# Designing a minibinder for a diphosphokinase

The target is 2-amino-4-hydroxy-6-hydroxymethyldihydropteridine diphosphokinase from the Terrabacteria group.

Target sequence: MLTKAYLALGSNIGDRKNYLVQAIEKLRESEHLEVSQVSEFIETLPEGNLAQPKYFNAAVEISTILSHRELFELTLEIEKELGRDSKGNKDPRTIDIDILLYDNHIVSDEDLIIPHPMMHVRDFVLTPLSQIAADVVHPILGDTVASLHSRKSGY

Starting binder sequence: GYEETMRELRERFAEIARDPELGRREYHLSGIAHYLHLMEKAAEAGDEAEFEREKRSLEELLEYIAQ

Modelled complex:
């Protein structure tokens, strides 16, 4: 059964846009998912560490037959292929791929929380996500992505 | 160091967990537990860069909850 999911992509080192493009291409290489929407790539300032380069961030909508666990493993595989390894990680990372939403499912494992625990906290997630998923409802918070985004950008 | 940082963050978690308010609380508690777990793993591996990255995320979440 096809399941709709949303991913956040971020890169702050090297050719950041190219890393986002490569991550999307790696997702499209999978026989088990289809990339249906991609947000604009948005440049953001890293909070709390002004010495680091700015991020480029994007949101991606996919349709998949993968379980949330299988999708998570795929994101880890892509991160590893593009320069993130399990040892000696740099700060900053080459590419980050996070699962934001997996349909309306709620997952609460130690290593995987869906909806993503920071998605409603971070404007650099909500801004690109609102471009492709404004009407999608956060299954725990009960608000649309557009509503969450408005609160972050509000007074 | 790591030990003092972890102790302080766990004390803040305990304070939040005692609030009987419902709704979004369990979601935020799961997020806190998640980042504490990641920090513990990074500390065990001696990965200071990863520890600090996860600590920043946890502090961001705690700050959001406290407002």

All structures and outcomes here are computed predictions, and none has been measured in the laboratory.

## Mutant 1

What happens on changing binder tyrosine 35 to methionine, replacing a ring that rests against target Pro117 and Met118?

Prediction: The substitution is computed to be unfavorable, so the starting design remains the current lead. Methionine reaches only Met118, and the binder shifts, gaining some contacts but losing hydrogen bonds to target Ser108 and Glu110. The ring probably helps seat the binder.

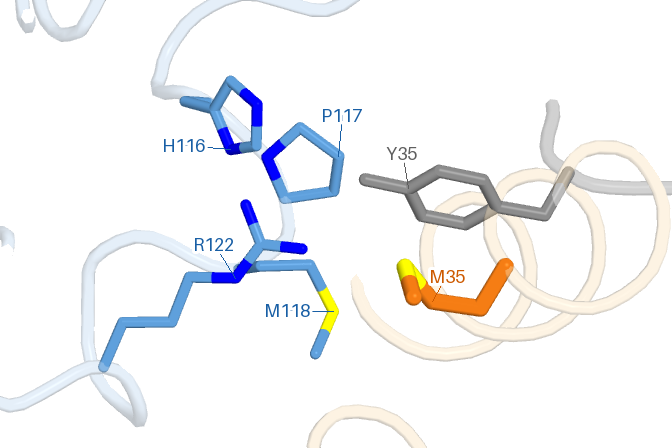
Binder tyrosine 35 (gray) to methionine (orange), with target His116, Pro117, Met118 and Arg122 (blue). These views use one predicted model apiece and draw its polar contacts as dashes; the discussion ignores those that don't recur across predictions.

## Mutant 2

Binder Tyr64 lies against target His120 and Val121. How does tyrosine 64 to glutamine fare?

Prediction: It is predicted to weaken binding greatly. Glutamine touches only Val121, and binder His28 loses its hydrogen bond to His120, suggesting that the ring supports neighboring interactions too.

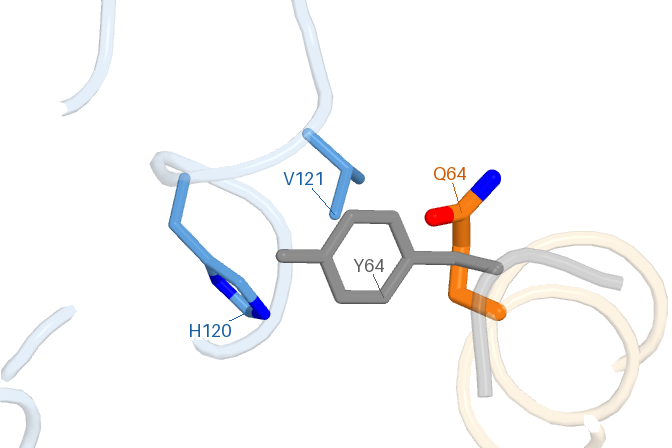
Tyrosine 64 to glutamine, with target His120 and Val121.

## Mutant 3

Binder Leu61 touches target Met118. What follows from changing leucine 61 to phenylalanine?

Prediction: The change is computed to be highly unfavorable. The binder cannot be placed reliably, perhaps because the larger ring does not fit.

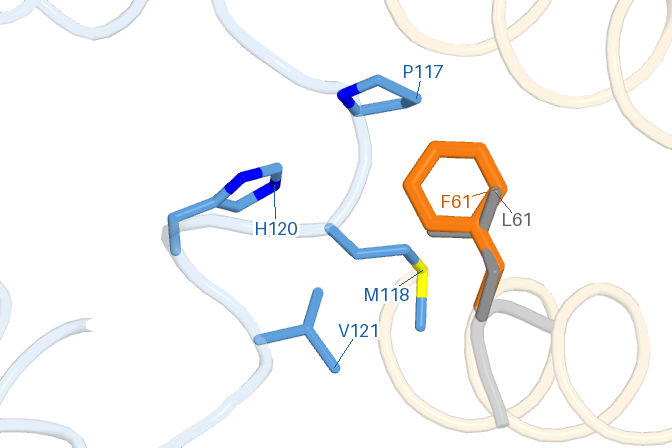
Leucine 61 to phenylalanine, near target Pro117, Met118, His120 and Val121.

## Mutant 4

Binder Ser30 hydrogen-bonds to target Ser108. What does serine 30 to aspartate do?

Prediction: Predicted binding is essentially unchanged, and serine stays. Aspartate makes the same bond, so either small polar residue seems adequate. Elsewhere, binder Arg53 gains a salt bridge to target Asp96.

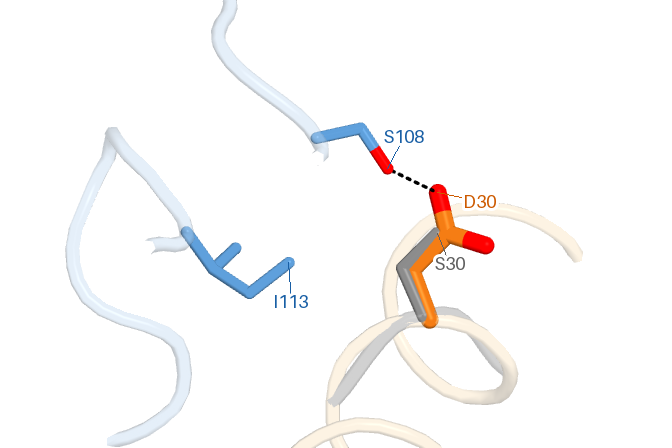
Serine 30 to aspartate, beside target Ser108 and Ile113.

## Mutant 5

Binder Glu60 forms a salt bridge with target Arg122, touches Met118 and Val121, and sits near the similarly charged Glu47. What about glutamate 60 to isoleucine?

Prediction: Binding is predicted to weaken sharply. Isoleucine contacts target Glu47, Met118 and Val121, but the salt bridge disappears and the binder moves, losing hydrogen bonds elsewhere. Pairing with Arg122 apparently outweighs any repulsion from Glu47.

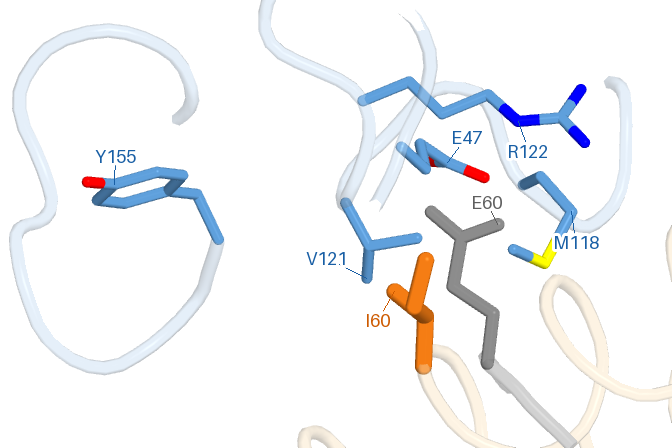
Glutamate 60 to isoleucine, with target Glu47, Met118, Val121 and Arg122.

## Mutant 6

Binder His28 hydrogen-bonds to target His120. How does histidine 28 to phenylalanine compare?

Prediction: This mutant is computed to be unfavorable. Phenylalanine leans on His120 but has no polar ring atom, and simple contact seems a poor replacement for the bond.

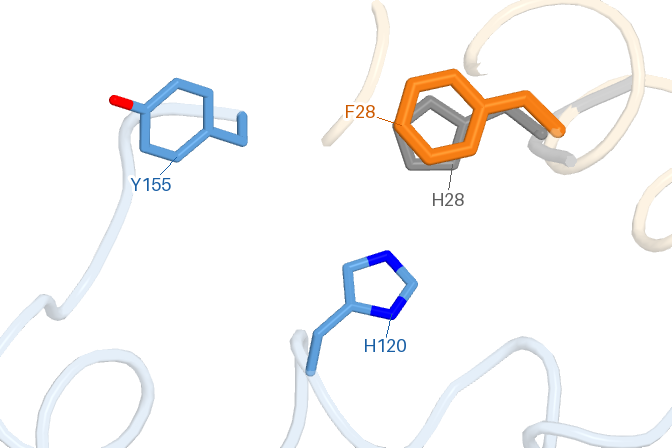
Histidine 28 to phenylalanine, near target His120 and Tyr155.

## Mutant 7

Binder Tyr27 nestles among target Pro115, Pro117, His120, His138, Ile140 and Leu141, hydrogen-bonding to His138 and the backbone of Pro115 and His116. What comes of tyrosine 27 to methionine?

Prediction: The substitution is predicted to weaken binding. Methionine retains contact with His120, Ile140 and Leu141, but loses the prolines and the hydrogen bonds. Hydrophobic character alone appears insufficient.

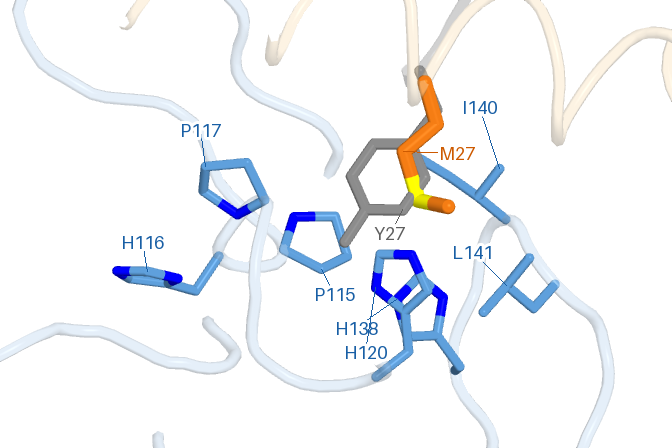
Tyrosine 27 to methionine, among target Pro115, Pro117, His120, His138, Ile140 and Leu141.

## Mutant 8

What is the effect of glutamate 60 to asparagine, where the binder pairs with target Arg122?

Prediction: The computed effect is strongly unfavorable, and no dependable bound arrangement emerges. Shorter and neutral, asparagine cannot form the salt bridge, which again points to the importance of the charge.

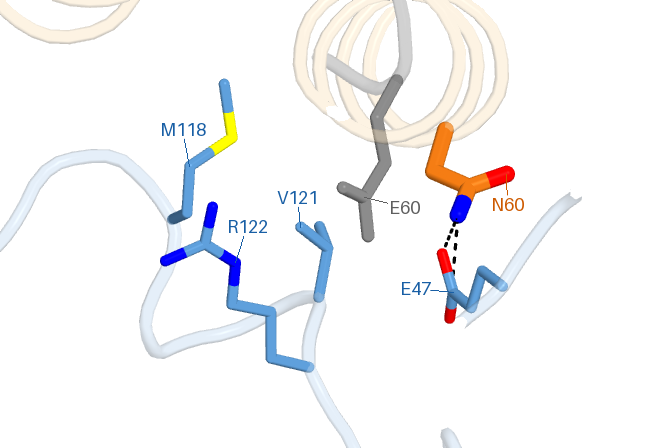
Glutamate 60 to asparagine, with target Glu47, Met118, Val121 and Arg122.

## Mutant 9

Binder Tyr27 spans the target patch around Pro115, His138 and Ile140. How does tyrosine 27 to aspartate fare?

Prediction: Much weaker binding is predicted, with the binder's placement left uncertain. A short, charged side chain probably suits this largely nonpolar patch poorly.

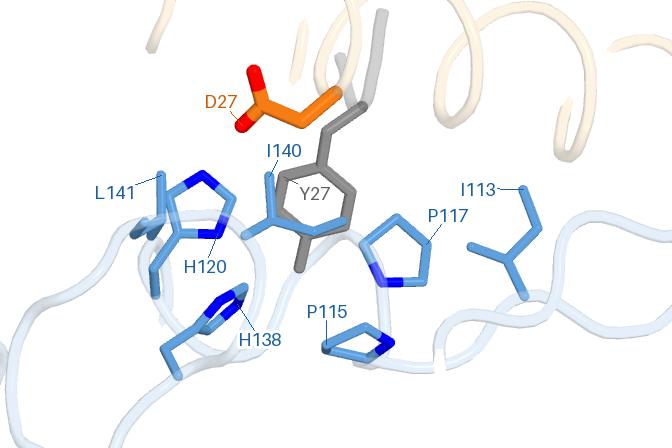
Tyrosine 27 to aspartate, near target Pro115, Pro117, His138 and Ile140.

## Mutant 10

Binder Tyr35 meets target Pro117 and Met118. What does tyrosine 35 to phenylalanine do?

Prediction: It is predicted to strengthen binding, and this mutant becomes the current lead. Phenylalanine keeps the same partners. This nonpolar surface likely prefers a ring without a hydroxyl, which is costly to withdraw from water.

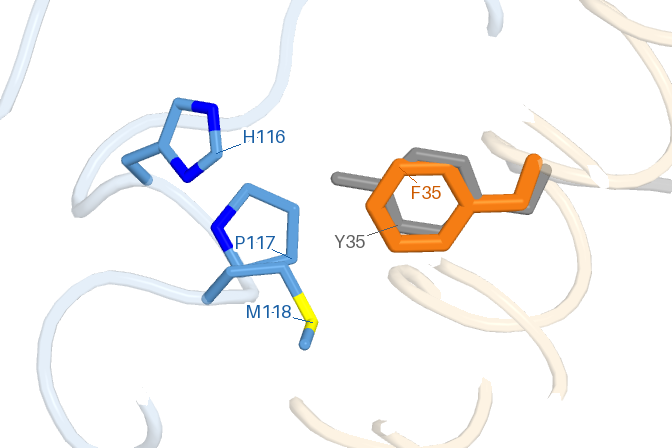
Tyrosine 35 to phenylalanine, beside target His116, Pro117 and Met118.

## Mutant 11

In the current lead, Tyr27 still hydrogen-bonds to target His138 and the nearby backbone. What about tyrosine 27 to histidine?

Prediction: The exchange is computed to be unfavorable. Histidine touches only target Pro115 and Ile140, and is probably too short to reach tyrosine's hydrogen-bonding partners.

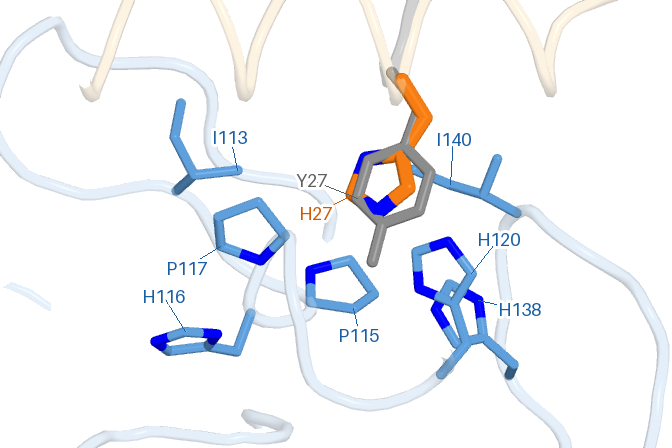
Tyrosine 27 to histidine, with target Pro115, His116, His138 and Ile140.

## Mutant 12

With Phe35 now in the binder, how does leucine 61 to phenylalanine behave at its contact with target Met118?

Prediction: Once more, binding is predicted to weaken greatly. No trustworthy complex results, consistent with limited room at this position.

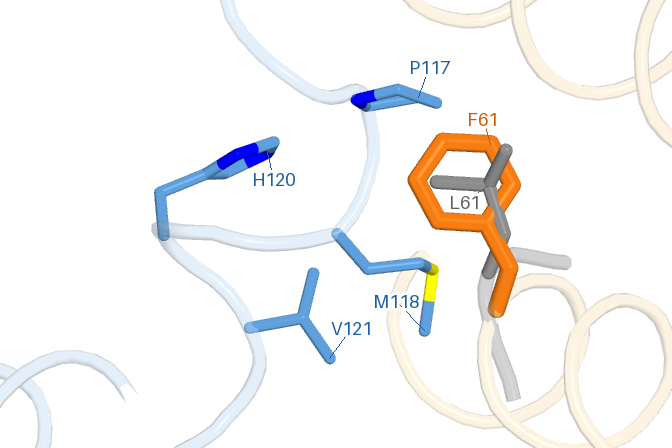
Leucine 61 to phenylalanine, near target Pro117, Met118, His120 and Val121.

## Mutant 13

Binder His37 rests against target Glu110. What follows from histidine 37 to phenylalanine?

Prediction: The substitution is computed to be favorable and joins Phe35 in the current lead. The new ring touches target Asp111 as well as Glu110, although binder Ser30 loses its bond to target Ser108. Phenylalanine may cover the carbon portions of these acidic residues better.

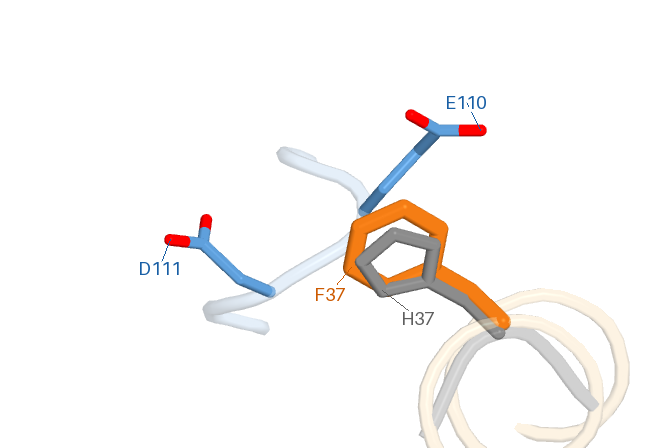
Histidine 37 to phenylalanine, beside target Glu110 and Asp111.

## Mutant 14

Arg25 sits in a binder loop and makes no lasting contact with the target. What does arginine 25 to aspartate do?

Prediction: Stronger binding is predicted, and the current lead takes on Asp25. Aspartate likewise has no persistent target partner. Binder Ser30 regains its bond to target Ser108, while binder Arg24 leaves target Leu141. These contacts do not clearly explain the gain.

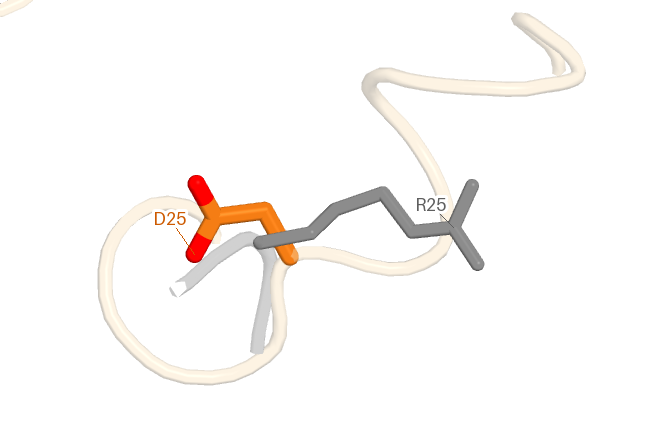
Arginine 25 to aspartate, with no target residue near enough to draw.

## Mutant 15

Binder Ser57 hydrogen-bonds to target Arg122. How does serine 57 to methionine compare?

Prediction: It is computed to be very unfavorable. Methionine lies against target Met118 and Arg122 without the hydrogen bond, suggesting that this spot needs a small polar group.

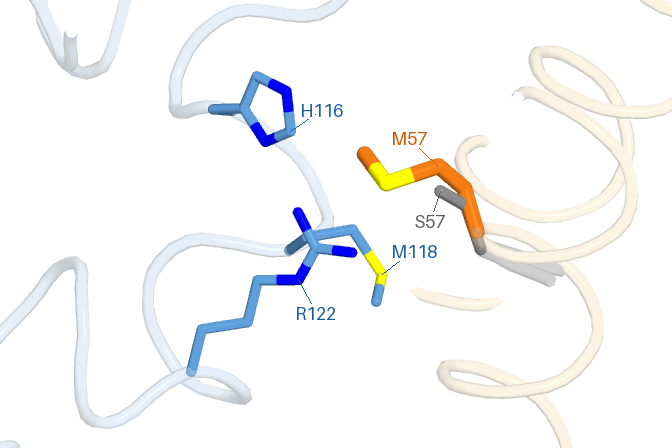
Serine 57 to methionine, with target His116, Met118 and Arg122.

## Mutant 16

What happens with tyrosine 64 to serine, where the binder covers target His120 and Val121?

Prediction: The change is predicted to weaken binding substantially. Serine only grazes Val121, and binder His28 and Ser30 lose their hydrogen bonds. As with glutamine, the missing ring is the likely cause.

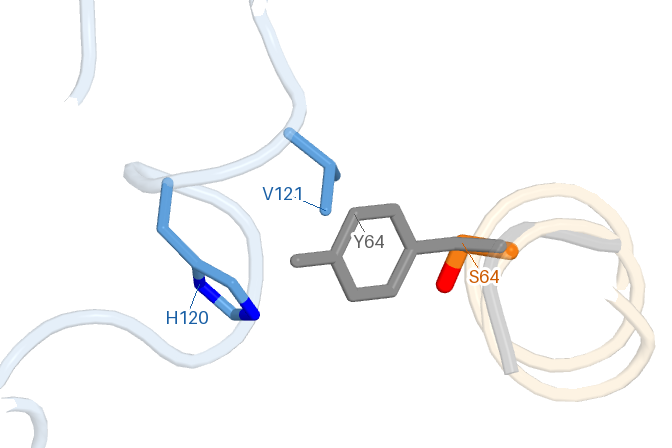
Tyrosine 64 to serine, beside target His120 and Val121.

## Mutant 17

Binder Tyr27 hydrogen-bonds to target His138 and the backbone of Pro115 and His116. What comes of tyrosine 27 to phenylalanine?

Prediction: Weaker binding is predicted, so tyrosine stays. Phenylalanine still touches target Pro117, His120, His138 and Ile140, but loses the hydrogen bonds and contact with Pro115 and Leu141. Unlike at binder position 35, the hydroxyl appears to contribute here.

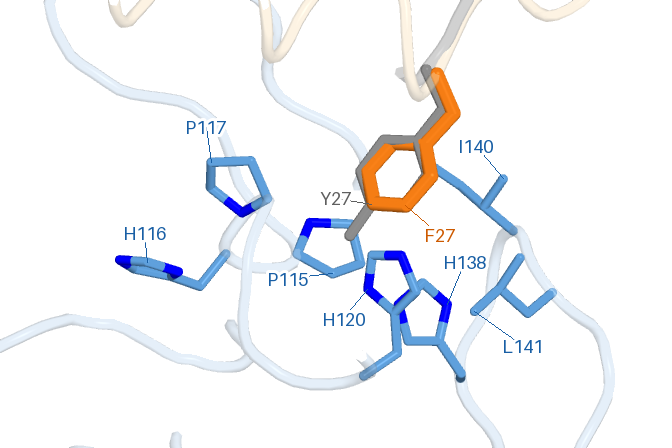
Tyrosine 27 to phenylalanine, among target Pro115, His116, Pro117, His120, His138, Ile140 and Leu141.

## What does this target want from a binder?

The best design combines arginine 25 to aspartate, tyrosine 35 to phenylalanine and histidine 37 to phenylalanine. It is predicted to bind far more strongly than the starting design, with a confidently modelled interface.

Final binder sequence: GYEETMRELRERFAEIARDPELGRDEYHLSGIAHFLFLMEKAAEAGDEAEFEREKRSLEELLEYIAQ

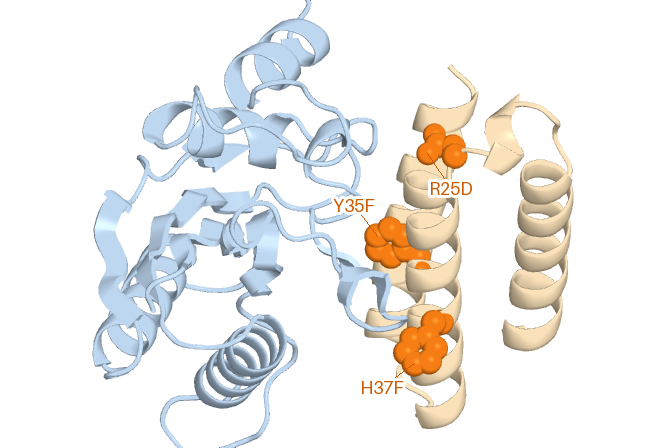
The final complex, with the target pale blue, the binder pale orange and the substituted side chains as orange spheres.

The predictions favor a binder whose second and third helices surround the target stretch from Pro115 to Arg122. Aromatic binder residues carry much of this interface: tyrosine at 27 for both ring and hydroxyl, phenylalanine at 35 against target Pro117 and Met118, and tyrosine at 64 over target His120 and Val121. Leucine suits binder position 61, phenylalanine at 37 extends contact along target Glu110 and Asp111, and aspartate is favored at loop position 25 for unclear reasons.

The predictions also favor specific polar partners: binder Glu60 and Ser57 for target Arg122, and binder His28 for target His120. Binder position 30 accepts serine or aspartate. They disfavor removing the charge at 60, adding bulk at 57 or 61, giving up the rings at 27, 35 or 64, and trading the hydrogen bonds at 27 or 28 for purely nonpolar contact.